# Antibody Fv design against an ArsR-type helix-turn-helix protein

## The target and its site

The target is an HTH arsR-type domain-containing protein, possibly a single domain of it. The site spans the helix ending at Q40, the loop after it, the helices bearing R51 and Y98, and a neighboring patch of strands.

Target sequence: MSSTESPDLTRMRQSADEAGRLLKALGNPDRLLLLCLLSQGESHVGGLEERLGIGQPTLSQQLGVLRREGLVETRKDGKQVYYRISSPQALAVIQTLYRLYCAEDGQ

Starting Fv: VH: EVQLVESGGGLVQPGGSLRLSCAASGFNLRYYRIHWVRQAPGKGLEWVASIWPFFDLTYYADSVKGRFTISADTSKNTAYLQMNSLRAEDTAVYYCARLWDLLHPDEDYWGQGTLVTVSS VL: DIQMTQSPSSLSASVGDRVTITCRASQSSSKFLAWYQQKPGKAPKLLIYSASSLASGVPSRFSGSRSGTDFTLTISSLQPEDFATYYCQQISLESVTFGQGTKVEIK

In silico complex, binder last:
Amino acid sequence: MSSTESPDLTRMRQSADEAGRLLKALGNPDRLLLLCLLSQGESHVGGLEERLGIGQPTLSQQLGVLRREGLVETRKDGKQVYYRISSPQALAVIQTLYRLYCAEDGQ
Amino acid sequence: EVQLVESGGGLVQPGGSLRLSCAASGFNLRYYRIHWVRQAPGKGLEWVASIWPFFDLTYYADSVKGRFTISADTSKNTAYLQMNSLRAEDTAVYYCARLWDLLHPDEDYWGQGTLVTVSS
Amino acid sequence: DIQMTQSPSSLSASVGDRVTITCRASQSSSKFLAWYQQKPGKAPKLLIYSASSLASGVPSRFSGSRSGTDFTLTISSLQPEDFATYYCQQISLESVTFGQGTKVEIK
């Protein structure tokens, strides 16, 4: 029996762990820019490499982090692998960051 | 109050050139994709080109590649569409738009359009 | 080259009718689909984004749904102001595609 910690506190700790993992996955400028591009639609590796100037194997490593953490998902179309955003939480954070850092200069 | 205002439309002969402007206000053009979408009289909507100044990314519909150039002057908060080698089928109302996307899912803004007529 | 086949091209309906418009994408399913309404002489207006999310200020009689590559716009009870042309739209990083349009006319 665990009478020292309520079910509410246990659930809060689990949520904090999940949020912490999300923030760690987002805490890289290259990964943030990748998610910005993917907000416009799915894309394959070559398309992302061309736009961001991130070469291999670094690009594949960053996409791997995003996929492993559940922030993007893939589909295959022939030999091409397409990436798309799959996490509503990641999307909400990126929307907030974009609003905070990019939206206010439009006067 | 996001606003987009197109200008520069008019009558031009086939083979001629015309430059459209899209003046943006209420947001910083640098950080948003701007699109040109056209509509021929009595016809549907056709996407033409887009620019995302922050990433220096431009894209074109196959029907205009090599003839049209989209650009932006972020210091003037204005996008442009340079149209060369114009054809009769380019006759349309040209809209400038900031379309929805996953970063801005409920944000969709269009200008009122500017008419381009390509006729002898 | 992404193609979208929108059907029907036109329909006649009475006030109060349930109207269904379908858009089929030529590529794999995507959440980057939207529905637009356009009245003569006006710019298009966003109705539905991300396949099924209702845009701000749009009446709840409009709804969107997806089954695979088939997307549907439904107007549950047609009103006089709903006689217009409707377009589906798919966005991607490299292009934007509109359906051919569906004109909804009064019977």

All structures and outcomes here are computed predictions, not measurements. Heavy-chain and light-chain residues carry the prefixes H: and L:, target residues carry none, and numbering is sequential along each chain.

In the starting design, H:W52 and H:F55 cover a nonpolar patch around C36 and L37. H:R33, H:D101 and the backbone of L:L93 hydrogen-bond to Q40, while CDR-H3 reaches from S39 to Y98. This design is the initial running best.

## CDR-H3 and the rim of the site

If H:L102Y and L:S92T are made, the binder is predicted to bind the target less well. H:L102, in CDR-H3, packs against S39 and L91, and its backbone hydrogen-bonds to S39 and Q95. The tyrosine instead rests on P88 in a different pose, and L:T92 loses the serine's faint contact with Q40 and G41. The ring may be too bulky for the leucine's place, though either substitution could be responsible.

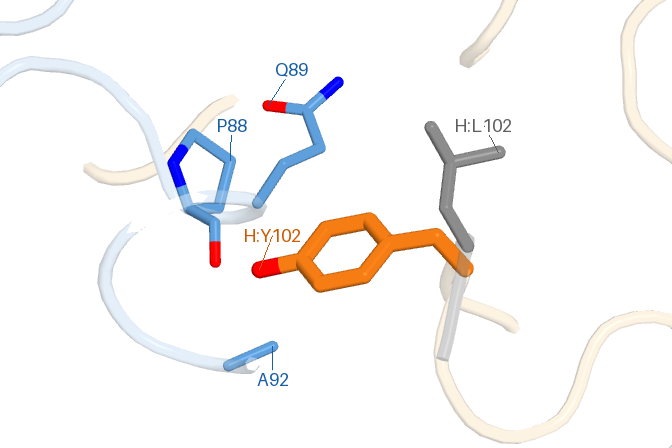
H:L102Y near P88, Q89 and A92, with the old binder laid onto the new pose; the old side chain is gray, the new one orange and target residues blue. Only one of the repeated predictions is pictured each time, with dashes for its possible hydrogen bonds; the text counts only contacts that most of the models share.

H:N28S with H:P105S is evaluated for binding, and the predicted call is strongly unfavorable. H:N28 in CDR-H1 only grazes D105 and G106, and H:P105 grazes Q95, yet the candidate cannot be placed reliably on the target. Such light contacts do not explain this. Proline restricts the backbone, so removing it may loosen CDR-H3.

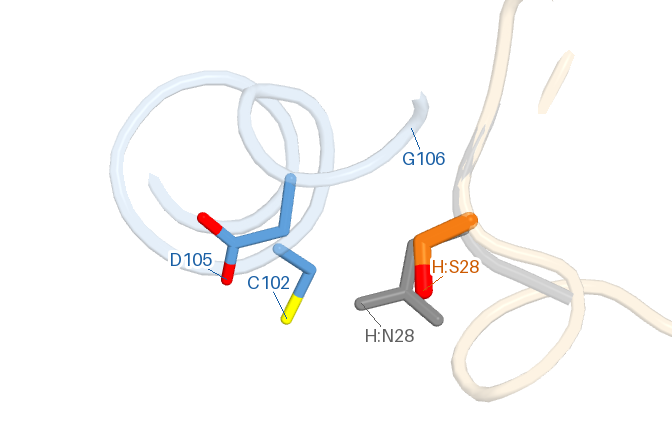
H:N28S near C102, D105 and G106, with the variant laid onto the earlier pose.

As a result of H:F54E and L:Q27W, much predicted affinity is lost. The CDR-L1 tryptophan settles against R75, but the CDR-H2 glutamate gives up the phenylalanine's light touch on L33. H:R33 gains a hydrogen bond to the Q40 backbone, while H:F55 leaves L52 and L:L93 loses its backbone bond with Q40. A charge beside the nonpolar patch is one plausible cause.

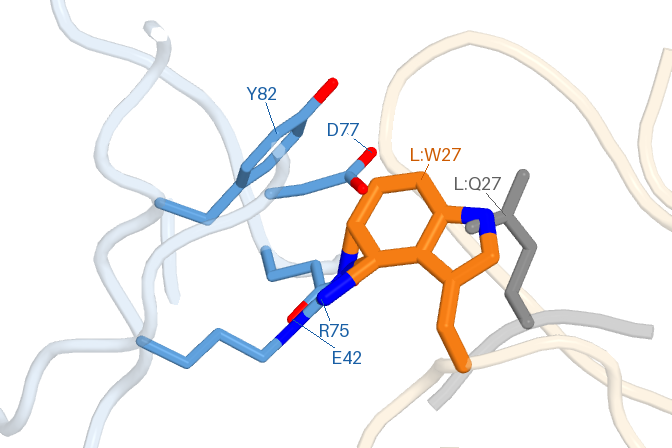
L:Q27W with E42, R75, D77 and Y82.

Flagging H:Y32D: predicted binding is probably indistinguishable from the running best. This CDR-H1 tyrosine only brushes Y98, C102 and A103. Aspartate hydrogen-bonds to Y98, and H:L102 picks up I85. The new bond may merely repay the cost of stripping water from a carboxylate. The starting design remains the running best.

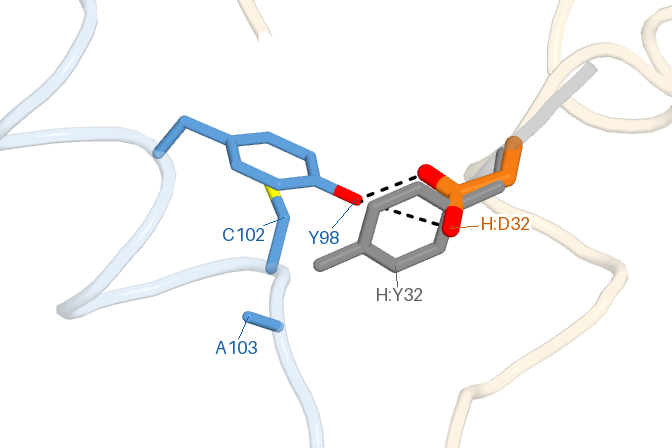
H:Y32D with Y98, C102 and A103.

## The loops around S39 and Q40

In the L:I91L variant, predicted recognition of the target is improved over the running best. The CDR-L3 isoleucine barely reaches Q40 and G41, whereas leucine packs against Q40. H:W52 trades its C36 contact for a hydrogen bond to Y98, H:L102 reaches I85, and L:S30 meets R84. Leucine branches farther from the backbone, which may let the Fv seat more closely in this background. The substitution is carried forward.

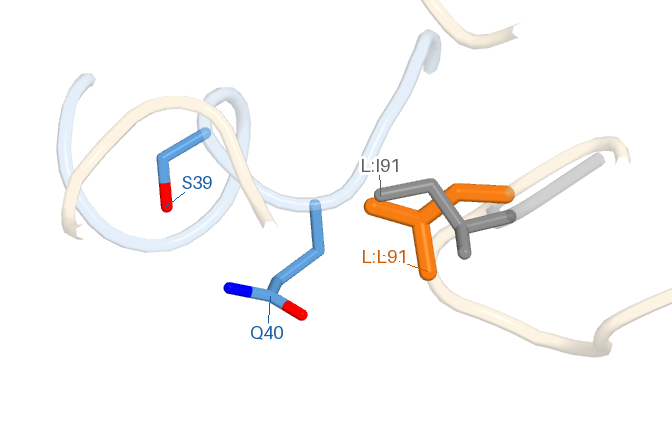
L:I91L with S39 and Q40.

If H:L103Q and H:P105D are made, the binder is expected to bind far worse. H:L103 lies against S39, I94 and Y98, while H:P105 just skims Q95. With both replaced, no dependable pose emerges. A polar amide probably suits the leucine's largely nonpolar surroundings poorly, but CDR-H3 also loses its proline, and the two effects cannot be separated.

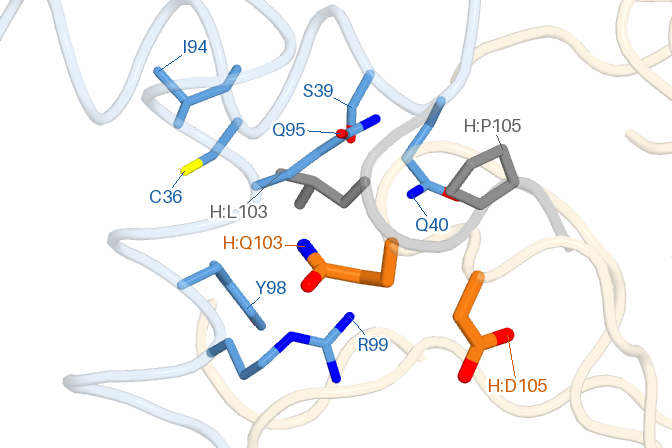
H:L103Q and H:P105D near S39, I94, Q95 and Y98, with the variant laid onto the earlier pose.

For H:L102E with L:S30R, the computed call on binding is strongly unfavorable. The Fv adopts another pose, with the glutamate against Q89 and the leucine's packing and backbone bonds gone. The CDR-L1 arginine does not keep the serine's contact with R84. Burying a carboxylate by I85 and L91 would be costly, and arginine could repel R84, so both are suspect.

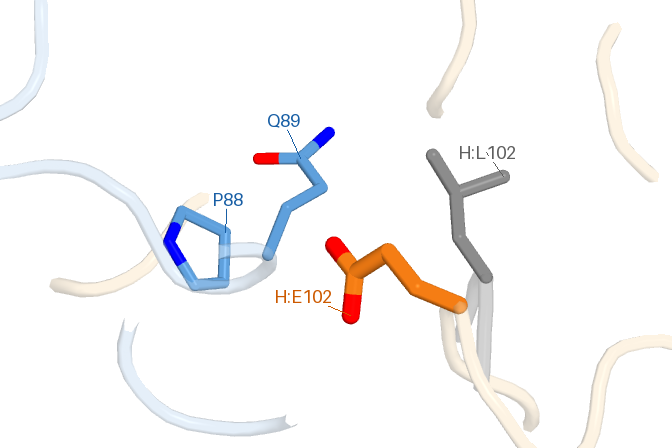
H:L102E near P88 and Q89, with the old binder laid onto the new pose.

As a result of H:D101Y, predicted affinity drops sharply. The CDR-H3 aspartate hydrogen-bonds to Q40; tyrosine packs against S39 and Q40 without that bond. H:Y31 stops packing on Y98, H:W52 loses its bond to Y98, and L:S30 leaves R84. New contacts, including H:Y32 with Y98 and H:W52 with C36, do not compensate. This isolated substitution suggests that Q40 prefers a compact hydrogen-bond acceptor here.

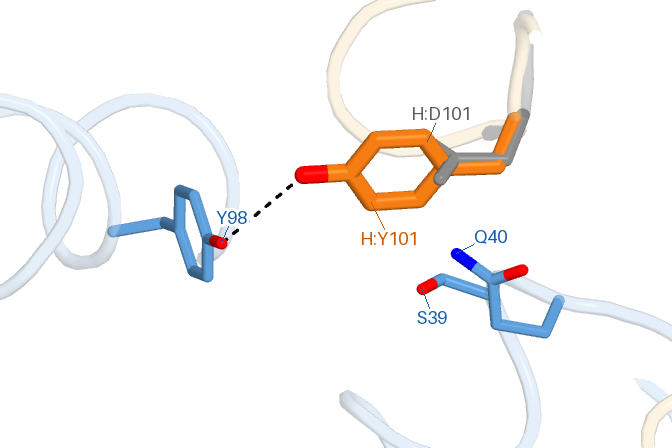
H:D101Y with S39, Q40 and Y98.

Flagging H:Y59N with H:L102M: modelled binding is probably on a par with the running best. Methionine loses I85 but keeps the packing on S39 and L91 and the backbone bonds, as might be expected of a flexible, nonpolar chain near leucine's size. In CDR-H2, asparagine hardly reaches R51, which the tyrosine both packs against and hydrogen-bonds. That contact looks dispensable, unless the substitutions offset each other. Neither is kept.

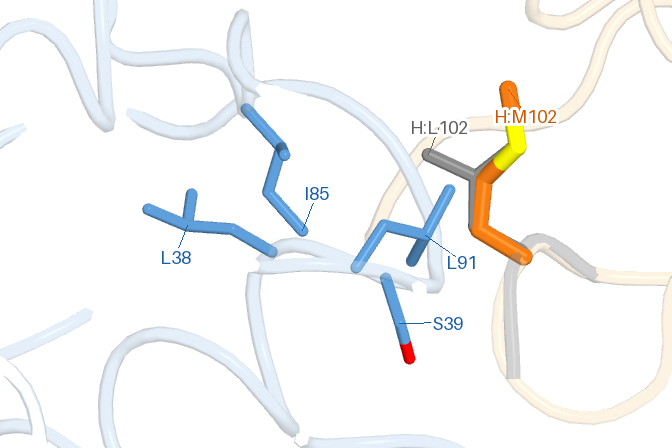
H:L102M with L38, S39, I85 and L91.

In the H:R33L and H:L102F variant, predicted recognition is far poorer than in the running best. No credible pose is found. Leucine in CDR-H1 cannot supply the arginine's hydrogen bond to Q40, and phenylalanine brings a rigid ring to the spot beside S39 and L91. Either could be the cause, though the result echoes the earlier tyrosine at H:102.

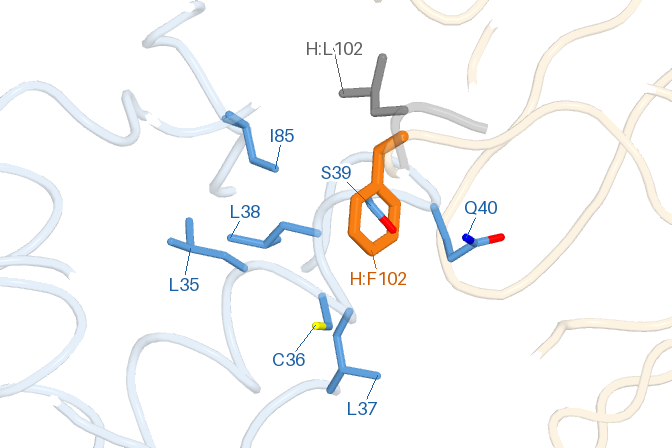
H:L102F near C36, L37, S39, Q40 and I85, with the variant laid onto the earlier pose.

## CDR-H1

If H:F27M and H:R33S are made, the binder is predicted to bind much more weakly. Serine still hydrogen-bonds to Q40 but lacks the arginine's packing. Methionine touches E104, where phenylalanine has no stable target contact. The pose shifts, parting H:L102 from I85 and L:S30 from R84, and breaking a backbone bond between L:S92 and Q40. The arginine's length may matter as well as its bond, or H:F27 may support the loop from within.

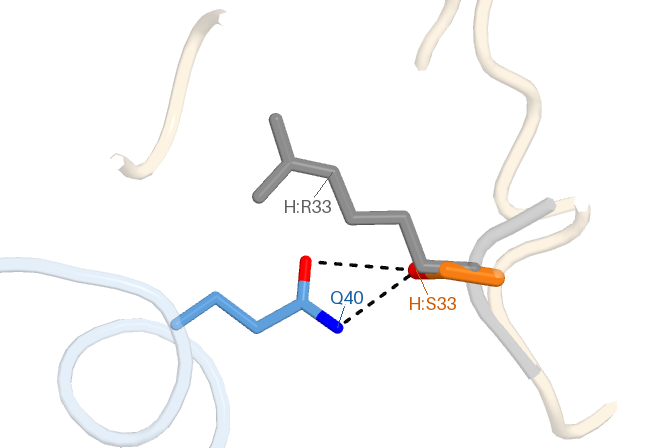
H:R33S with Q40.

H:N28T is evaluated next, and the predicted effect on binding is neutral. Threonine packs against E104, where asparagine makes no lasting contact, while L:S30 slips off R84. Exchanging one peripheral contact for another seems to matter little. The running best still carries only L:I91L.

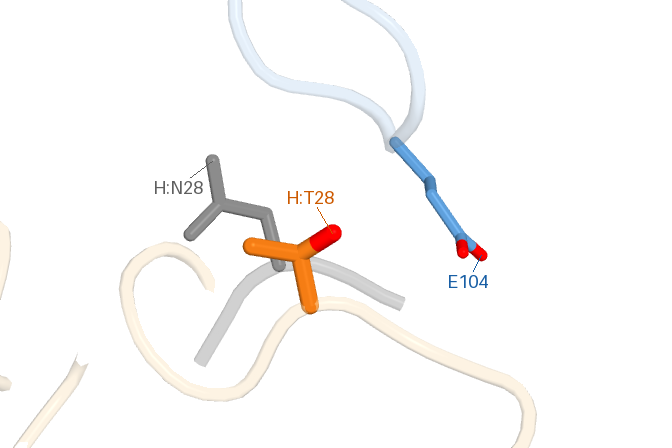
H:N28T with E104.

## The Y98 helix and the light-chain edge

As a result of H:H104F and L:S52D, predicted affinity is gained. The CDR-H3 histidine packs only against Y98, whereas phenylalanine covers R99 too. H:Y32 reaches A103 and H:F54 reaches C102. L:L93 gains a backbone bond with E42 as L:S92 loses its bond with Q40. Position L:52, in CDR-L2, has no persistent target contact before or after. The larger, less polar ring is thus the likelier contributor, though it is not tested alone. Both substitutions join the running best.

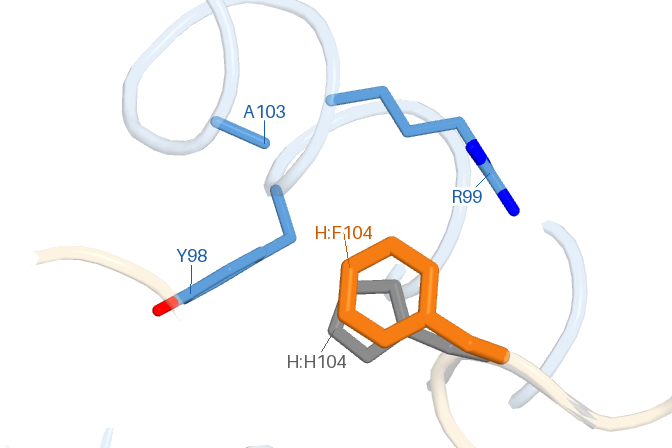
H:H104F with Y98, R99 and A103.

Flagging H:L57E with H:F104Q: predicted binding is probably looser than the running best. The CDR-H2 glutamate packs against R51 as leucine does, with no new hydrogen bond despite the opposite charges. Glutamine loses R99 and scarcely touches Y98. H:W52 also leaves Y98, and H:Y32 moves from A103 to Y98, while L:F32 gains S39 and Q40. The loss fits a preference for a ring at H:104, although the glutamate may contribute.

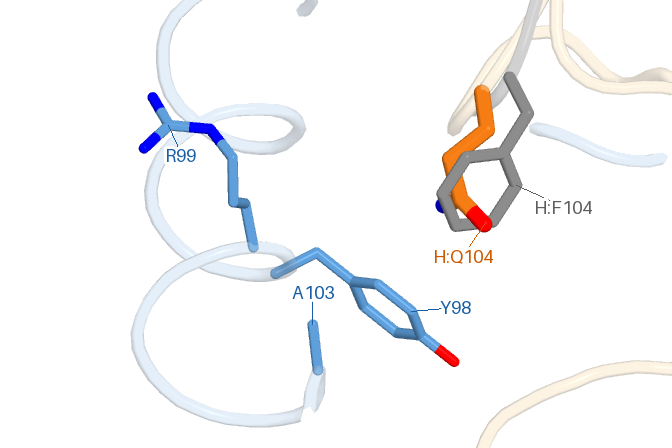
H:F104Q with Y98, R99 and A103.

In the L:S29I and L:L91I variant, modelled recognition is improved over the running best. Position L:91 returns to isoleucine, which now packs against Q40 as leucine does, so leucine is evidently not required. L:I29, like the serine, only grazes R84, but neighboring L:S28 now hydrogen-bonds to R84 through both backbone and side chain. L:F32 leaves G41. The branched residue at L:29 may steady CDR-L1, though the pair shares the credit. Both are carried forward.

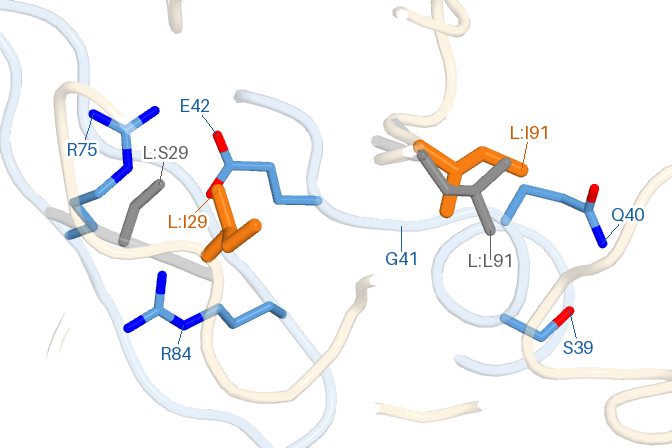
L:L91I and L:S29I with Q40, G41, E42 and R84.

If L:S92N is made, the binder is expected to bind about equally well. Serine and asparagine both just skim Q40, G41 and E42, so this CDR-L3 position appears to accept either small polar side chain. The running best keeps serine.

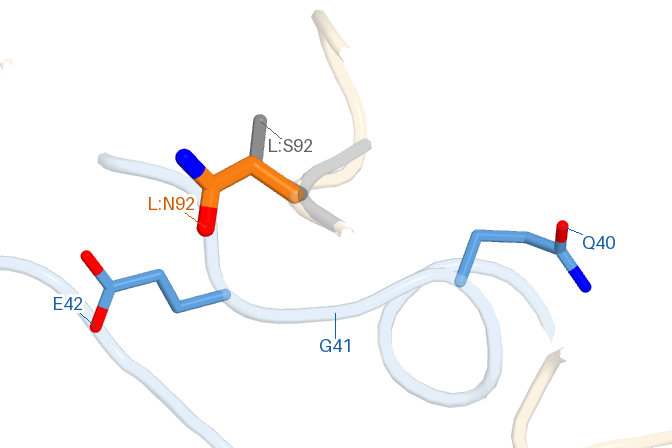
L:S92N with Q40, G41 and E42.

For H:D101T with H:F104H, the computed call on binding is unfavorable. Threonine packs against Q40 without the aspartate's hydrogen bond, and histidine holds Y98 but loses R99. The pose shifts: H:L103 moves from S39 to I94, H:Y31 leaves A103, and L:Q27 loses its bond to R75, although L:S28 and L:F32 find new packing. Both substitutions remove contacts that earlier candidates suggest are useful, and neither is kept.

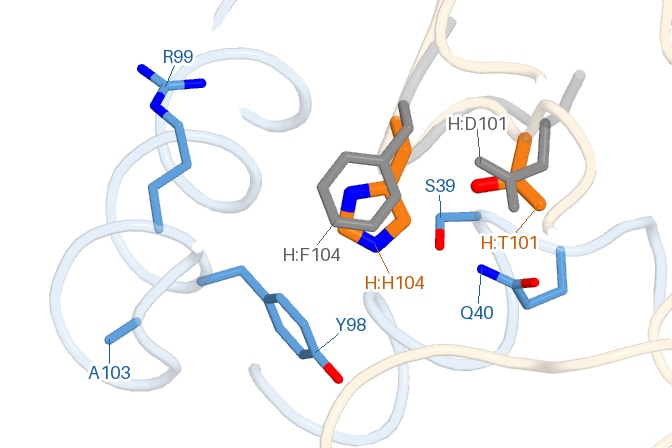
H:D101T and H:F104H with S39, Q40, Y98 and R99.

## What the target wants from a binder

The overall best differs from the start by H:H104F, L:S29I and L:S52D. It has a confidently modelled interface and is predicted to bind far better than the starting design.

Final Fv: VH: EVQLVESGGGLVQPGGSLRLSCAASGFNLRYYRIHWVRQAPGKGLEWVASIWPFFDLTYYADSVKGRFTISADTSKNTAYLQMNSLRAEDTAVYYCARLWDLLFPDEDYWGQGTLVTVSS VL: DIQMTQSPSSLSASVGDRVTITCRASQSISKFLAWYQQKPGKAPKLLIYSADSLASGVPSRFSGSRSGTDFTLTISSLQPEDFATYYCQQISLESVTFGQGTKVEIK

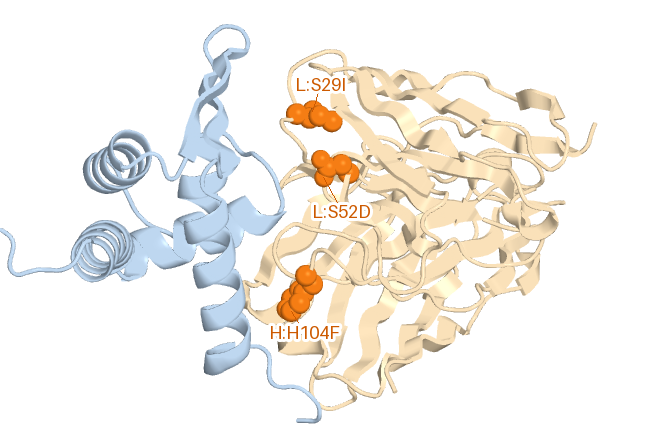
The final complex, with the target pale blue, the binder pale orange and side chains that differ from the start as orange spheres.

The predictions favor surrounding Q40 with well-fitted partners: the long donor H:R33, the compact acceptor H:D101, leucine or isoleucine at L:91, and the backbone of L:L93. Beside S39 and L91, they favor leucine or methionine at H:102. Along the Y98 helix, they favor nonpolar H:L103 and a phenylalanine at H:104 that spans Y98 and R99. H:Y31, H:W52 and H:F55 supply aromatic packing, though they are never varied. CDR-L1 adds polar bonds to R75 and R84, with isoleucine at L:29 possibly supporting them.

The clearest thing to avoid is a bulky ring in place of H:D101. On evidence from paired substitutions, the predictions also disfavor rings or an acid at H:102, glutamine at H:103 or H:104, an acid at H:54, and replacing H:R33 or H:P105. The rim positions H:28, H:32 and L:92 each tolerate a substitution, but an extra contact at the rim does not by itself raise predicted affinity.